User: The target is the YcxB family protein from Clostridium perfringens, possibly just one domain of it, and the binder is a nanobody. How does the starting design sit?

Target: MKDNILTLDEKGIVNEDDNILLKLKWNGVHKVSIIDKYIFIFIDELRAIVFPNDAFKSEEEKKKFLDIIYRYMNKEKIKIDI

Starting nanobody: QVQLVESGGGLVQAGGSLRLSCAASGYTSSIFMMGWFRQAPGKEREGVAAMDRSSGGTLYADSVKGRFTISRDKGKNTVYLQMDSLKPEDTATYYCAAALYVGGFLEFRHWGQGTQVTVSS

Expert: It lies across the target's strands. Numbering runs sequentially along each chain, not by an antibody scheme. Every structure and outcome here is a computer prediction, not a measurement.

In CDR3, the binder's Leu106 and Phe108 form backbone hydrogen bonds with the target's Ala48 and Leu46, while Phe105 packs against the target's Leu22, Ile43 and Ile49. Phe32 and Met33 in CDR1 cover the target's Phe40, and CDR2 lies by its Lys37 and Tyr38. The framework's Asp62 and Lys65 form salt bridges with the target's Lys79 and Asp81.

User: What happens with the binder mutations L59M and L106I?

Expert: The design ranks better and becomes the incumbent. In CDR2, Met59 keeps the target's Ser33 and Phe40, trading Ile35 and Asp81 for Phe42. Ile106 retains leucine's contacts with the target's Phe40, Ala48 and Val50, and the binder's Gly104 gains a backbone hydrogen bond to Val50. Flexible methionine may fit the surface more closely, and beta-branched isoleucine may favor an extended backbone, but their effects cannot be separated.

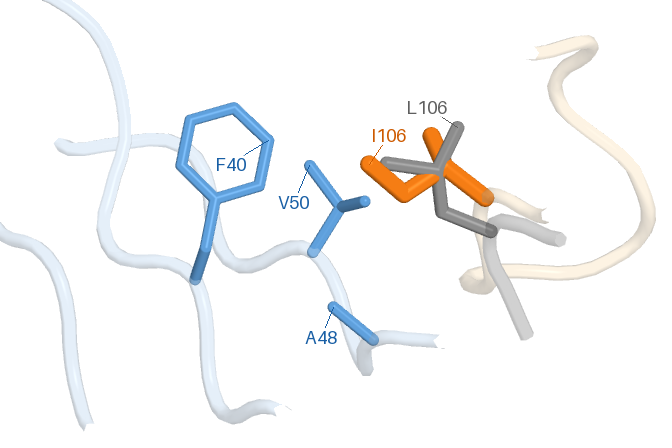
L106I beside the target's Phe40, Ala48 and Val50, with the old side chain gray, the new one orange and target residues blue. Each close-up shows one of several predicted models, with close polar atoms joined by dashes; the discussion ignores those that don't recur across predictions.

User: What about F32L, M33R and M59L?

Expert: This is a far poorer predicted binder, with no reliable pose. All three original residues touch the target's Phe40, and Phe32 also meets its Tyr38 and Val50. Removing a ring and adding a charge plausibly disrupts this hydrophobic cluster. The incumbent stays.

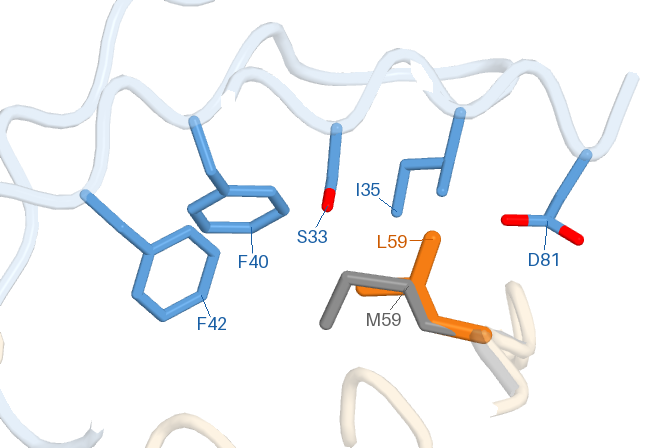
M59L laid onto the earlier pose, with the target's Ser33, Ile35, Phe40, Phe42 and Asp81.

User: And F32Y, M33Y and E107A?

Expert: The predicted effect is strongly negative, and no dependable pose emerges. Two tyrosines may crowd the target's Phe40, while alanine removes the acidic side chain that rests against its Arg47. Any of these could be responsible.

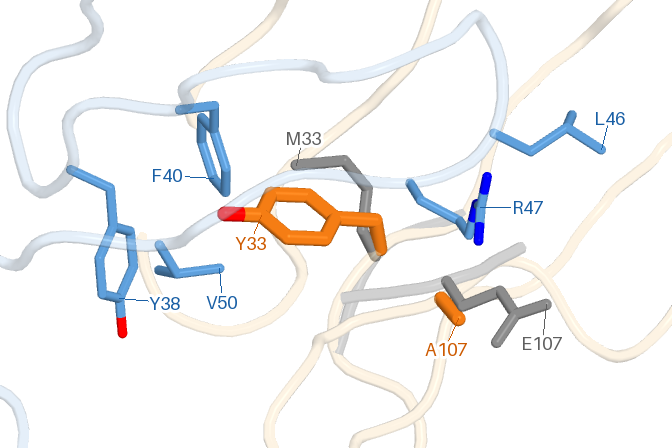
E107A and M33Y laid onto the earlier pose, with the target's Tyr38, Phe40, Leu46, Arg47 and Val50.

User: How do D52Y, S55M and F105S fare?

Expert: They rank far worse. Tyr52 adds contact with the target's Ile35 and a hydrogen bond to Asp36, and Met55 still meets its Lys37. However, the binder's Ser54 loses its hydrogen bond to Lys37, and Ser105 only grazes the strand where phenylalanine packs against the target's Ile49. Serine may be too small to cover that patch.

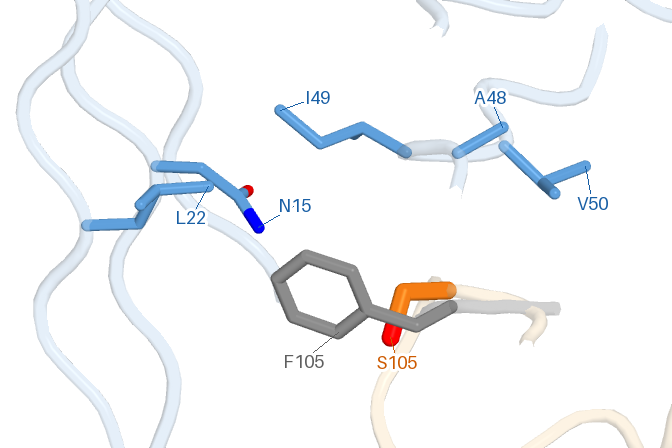
F105S near the target's Asn15, Leu22, Ala48, Ile49 and Val50.

User: What does F105W with E107Q do?

Expert: It gives a much poorer predicted binder whose placement is uncertain. Tryptophan puts more bulk by the target's Leu22 and Ile49, and glutamine removes the negative charge beside its Arg47. Neither mutation can be blamed alone.

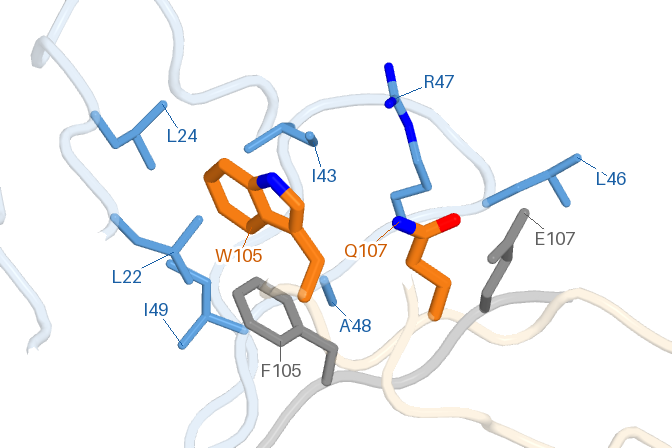
F105W and E107Q with the target's Leu22, Leu24, Ile43, Leu46, Arg47, Ala48 and Ile49.

User: Suppose the step is M59L, Y101V and F105L.

Expert: That ranks worse. Val101 loses tyrosine's contact with the target's Val50, Leu59 gives up Ser33 and Phe42 for Ile35 and Asp81, and Leu105 keeps Ile49 but leaves Leu22. The framework also shifts: Gly47 loses its backbone hydrogen bond to the target's Glu45, and the binder's Glu44 approaches that like charge, which is probably unfavorable.

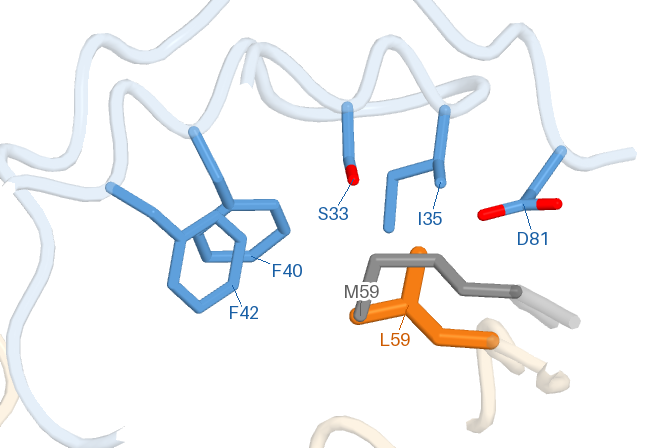
M59L among the target's Ser33, Ile35, Phe40, Phe42 and Asp81.

User: What about G103F and F105W?

Expert: The predicted effect is negative. Trp105 reaches more of the target, adding Ile43, Arg47 and Ala48, while Phe103 merely brushes its Asn4, Asp17 and Ile20. The contacts do not explain the drop, though replacing glycine may restrict the loop.

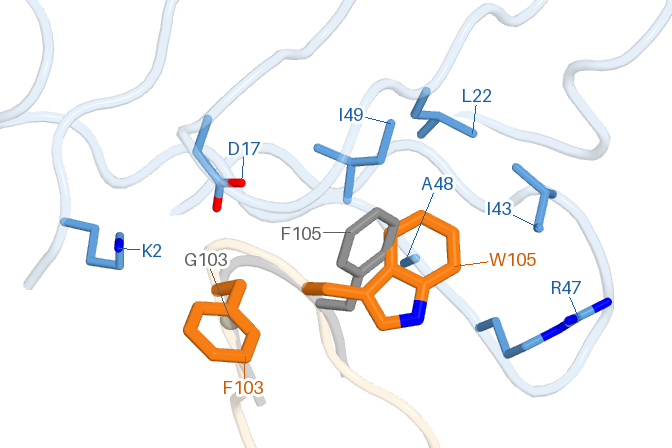
F105W and G103F with the target's Lys2, Asp17, Leu22, Ile43, Arg47, Ala48 and Ile49.

User: And T58K with M59N, in CDR2?

Expert: The pair ranks far worse, without a trustworthy pose. Thr58 has only marginal contact with the target's Ile35 and Asp81, but Met59 lies against its Phe40 and Phe42. Short, polar asparagine seems a poor match for those rings, although the lysine may contribute.

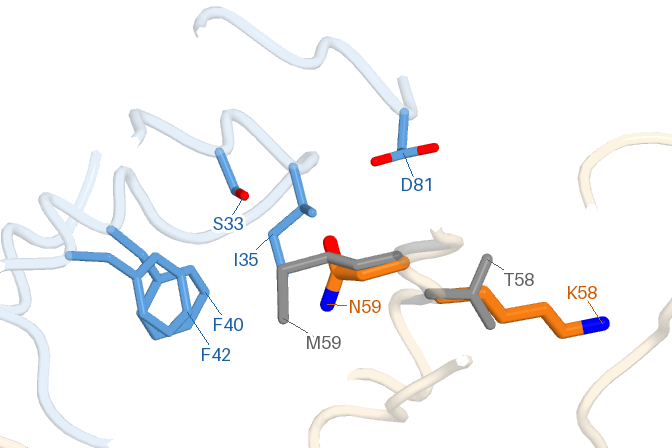
M59N and T58K laid onto the earlier pose, with the target's Ser33, Ile35, Phe40, Phe42 and Asp81.

User: What comes of Y101H, G104F and E107Q?

Expert: A far poorer predicted binder, which cannot be placed with confidence. In the incumbent, Tyr101 packs against the target's Val50 and Gly104 pairs with its backbone, where a large side chain may not fit. The charge beside the target's Arg47 also disappears again.

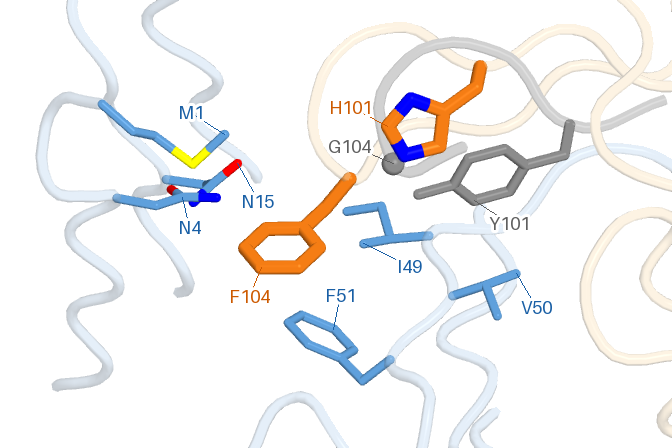
G104F and Y101H with the target's Met1, Asn4, Asn15, Ile49, Val50 and Phe51.

User: How about S54D, G104F and F105Q?

Expert: The predicted effect is strongly negative, and the pose is unresolved. The mutations alter Ser54's hydrogen bond partner for the target's Lys37, the glycine paired with its Val50, and the ring covering its Ile49. Both designs containing G104F lose their pose, which points toward the glycine without isolating it.

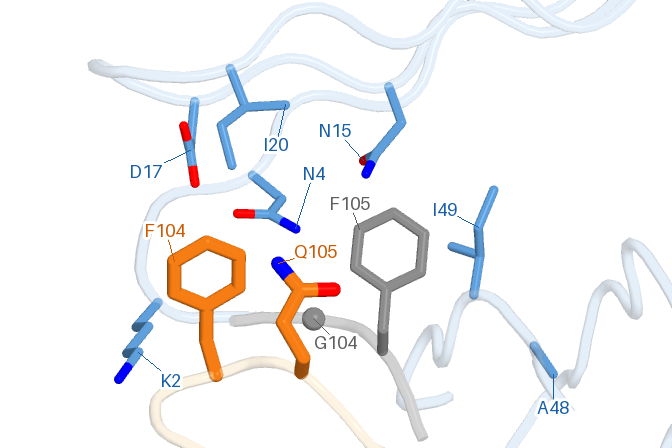
G104F and F105Q laid onto the earlier pose, with the target's Lys2, Asn4, Asn15, Asp17, Ile20, Ala48 and Ile49.

User: What do V102E and F105L do?

Expert: They make a better predicted binder, the new incumbent. Position 102 has no lasting target contact before or after. Leu105 keeps the target's Ile49 while releasing Leu22, and the binder's Ser54 gains a hydrogen bond to the target's Tyr38. These contacts hardly explain the gain, but a ring at 105 appears dispensable. The earlier decline with F105L may therefore reflect its companion mutations.

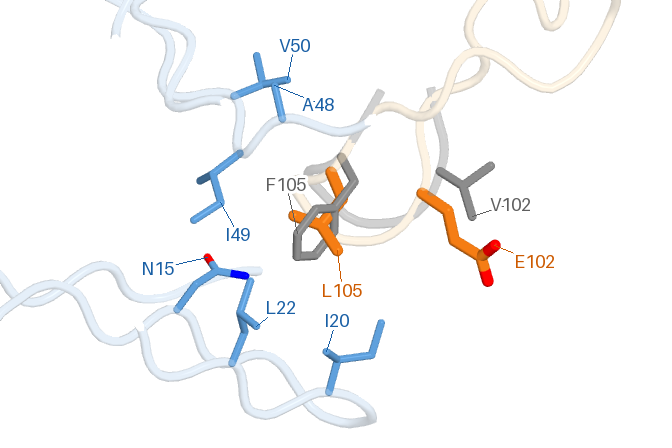
F105L and V102E with the target's Asn15, Ile20, Leu22, Ala48, Ile49 and Val50.

User: From there, what about F32H and Y101R?

Expert: The design ranks far worse. His32 loses phenylalanine's packing on the target's Tyr38, Phe40 and Val50, and Arg101 leaves Val50 and scarcely reaches Met1. The binder's Gly104 gains a hydrogen bond to the target's Asp17, but Ser54's bond to Tyr38 and Lys65's salt bridge vanish. Polar replacements seem ill suited to the nonpolar surface around Val50.

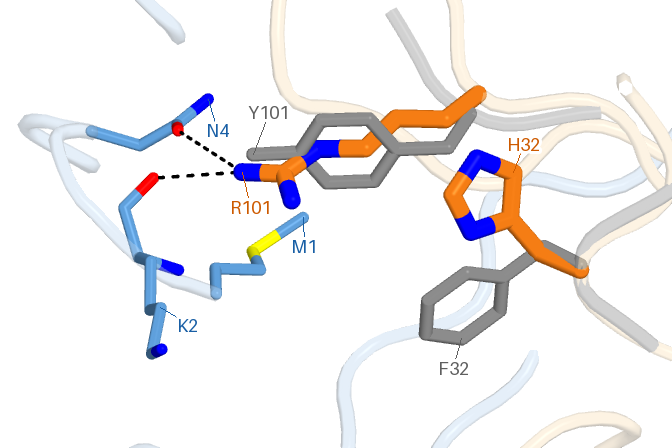
F32H and Y101R, with the old binder laid onto the new pose, near the target's Met1, Lys2 and Asn4.

User: And D52E with L105Y?

Expert: The predicted effect is about neutral, so the incumbent stays. Glu52 rests on the target's Tyr38 as aspartate does, and Tyr105 trades its Ile49 for Arg47 and Ala48. A few contacts go elsewhere, including the binder's Ser54 hydrogen bond to Tyr38. Both positions seem tolerant, unless opposing effects cancel.

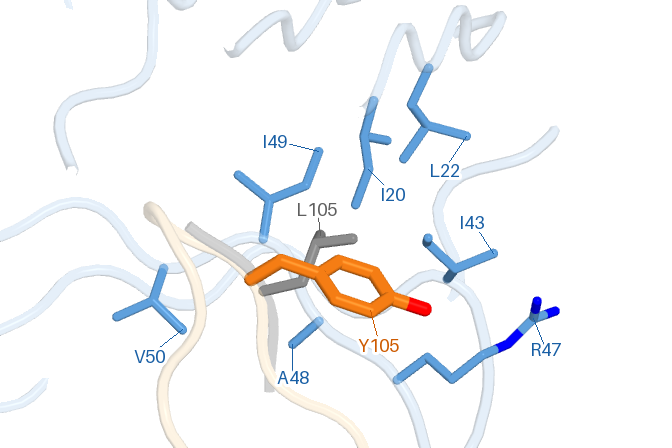
L105Y with the target's Ile20, Leu22, Ile43, Arg47, Ala48, Ile49 and Val50.

User: How do F32L, S55E and L105I compare?

Expert: They yield a poorer predicted binder. Ile105 keeps the target's Ile49, but Leu32 holds only Val50, losing Tyr38 and Phe40. Glu55 hardly reaches the target's Lys37 despite their opposite charges, and the binder's Gly47 and Ser54 lose hydrogen bonds. Leucine probably cannot span the patch that Phe32 covers.

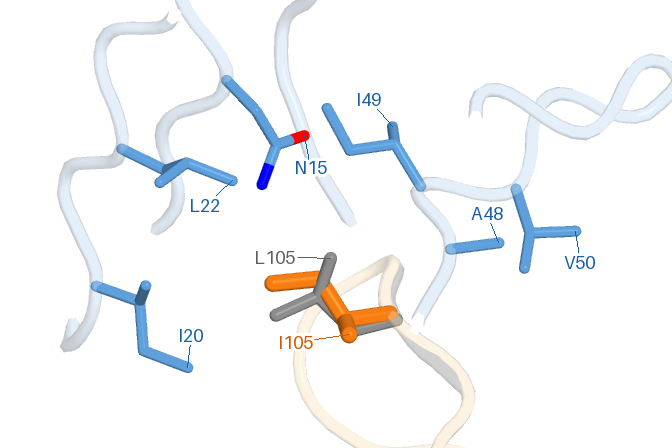
L105I with the target's Asn15, Ile20, Leu22, Ala48, Ile49 and Val50.

User: What happens with M34E, D52V and L100E?

Expert: The predicted effect is positive, and all three enter the incumbent. Positions 34 and 100 make no stable target contact either way. Val52 keeps the target's Tyr38 and adds Phe40, plausibly suiting those rings better than a charged aspartate. The binder's Gly103 gains a backbone hydrogen bond to the target's Asn15, while Ser54 and Ser55 lose contacts. Valine's share of the gain is uncertain.

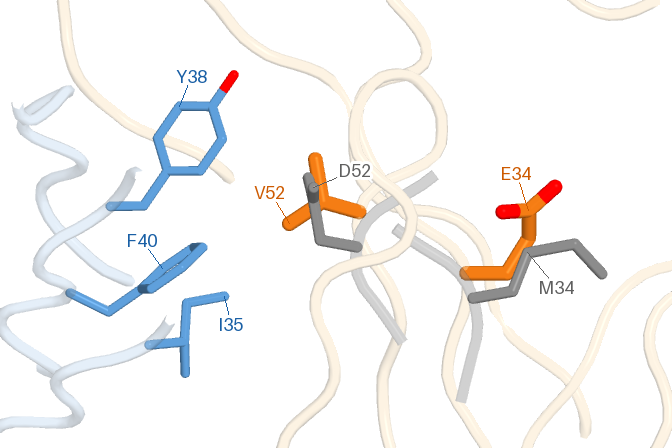
D52V and M34E with the target's Ile35, Tyr38 and Phe40.

User: What about S55G, Y101F and L105R?

Expert: This ranks better and takes over as the incumbent. Leu105 packs on the target's Leu22 and Ile49, whereas Arg105 covers Ile20, Ala48 and Ile49, hydrogen bonds to Asn15 and forms a salt bridge with Asp17. Its long stem and charged tip appear to suit a nonpolar patch with a polar rim.

Phe101 moves from the target's Met1 and Lys2 to Val50. Gly55 drops serine's slight contacts, but neighboring Gly56 gains a backbone hydrogen bond to the target's Lys37, perhaps through added flexibility. The credit belongs to the three together.

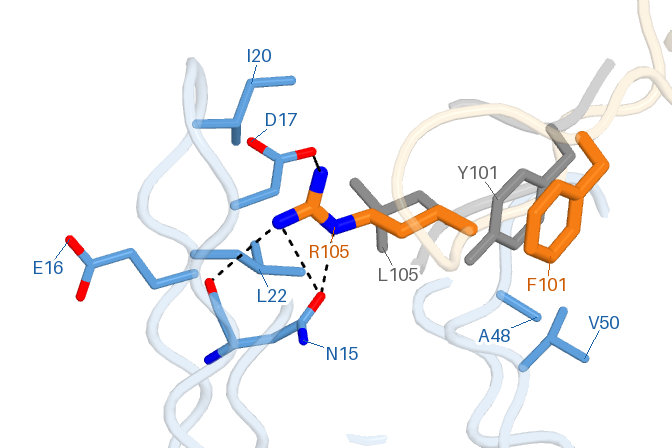
L105R and Y101F with the target's Asn15, Glu16, Asp17, Ile20, Leu22, Ala48 and Val50.

User: And M59L with I106L?

Expert: The result ranks worse, so neither is kept. Leu106 makes the same contacts as isoleucine, Leu59 loses the target's Asp81, and the binder's Arg105 slips off the target's Ile49. This reverses the first step and again favors methionine and isoleucine as a pair, perhaps through small differences in shape.

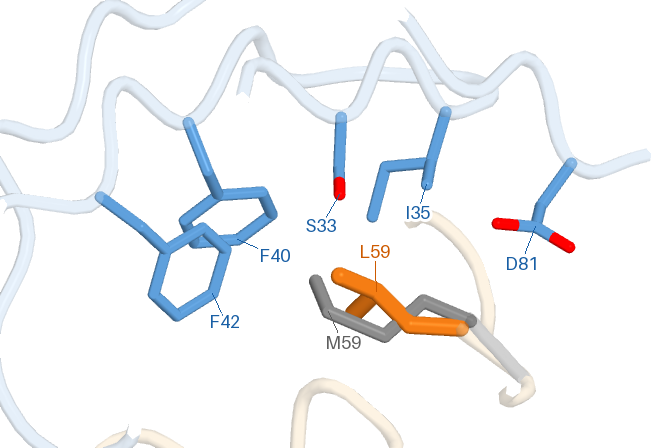
M59L beside the target's Ser33, Ile35, Phe40, Phe42 and Asp81.

User: Which design is best overall?

Expert: The incumbent, carrying M34E, D52V, S55G, L59M, L100E, Y101F, V102E, F105R and L106I. It is a far better predicted binder than the start, with a confidently modelled interface.

Final nanobody: QVQLVESGGGLVQAGGSLRLSCAASGYTSSIFMEGWFRQAPGKEREGVAAMVRSGGGTMYADSVKGRFTISRDKGKNTVYLQMDSLKPEDTATYYCAAAEFEGGRIEFRHWGQGTQVTVSS

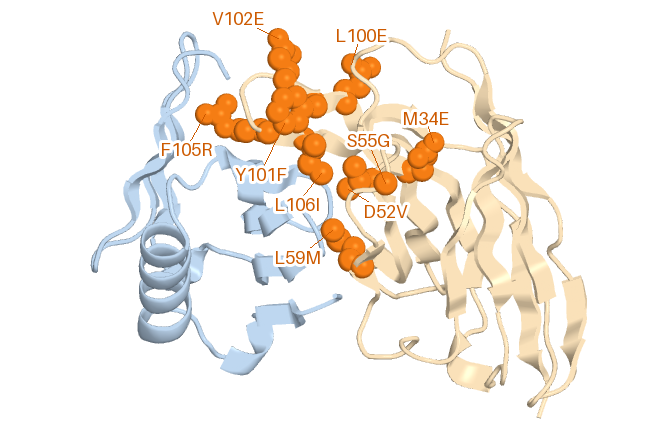
The final complex, target pale blue and binder pale orange, with side chains that differ from the start as orange spheres.

User: So what does this target want from a binder?

Expert: The predictions favor a CDR3 paired with the target's backbone, through Gly104 to Val50, Ile106 to Ala48 and Phe108 to Leu46. They also favor hydrophobic cover for the target's Tyr38, Phe40, Phe42 and Val50, supplied by the binder's Phe32, Met33, Val52, Met59, Phe101 and Ile106.

Charges fit around that core: the binder's Arg105 by the target's Asp17, Glu107 by Arg47, Asp62 by Lys79 and Lys65 by Asp81. Position 105 accepts several sizable side chains, with arginine in the best design.

The predictions disfavor replacing Phe32, Met33, Met59 or Glu107, adding bulk at Gly103 or Gly104, and putting small or charged residues at 101. Because every step combines mutations, these preferences are inferences, most persuasive where a pattern recurs.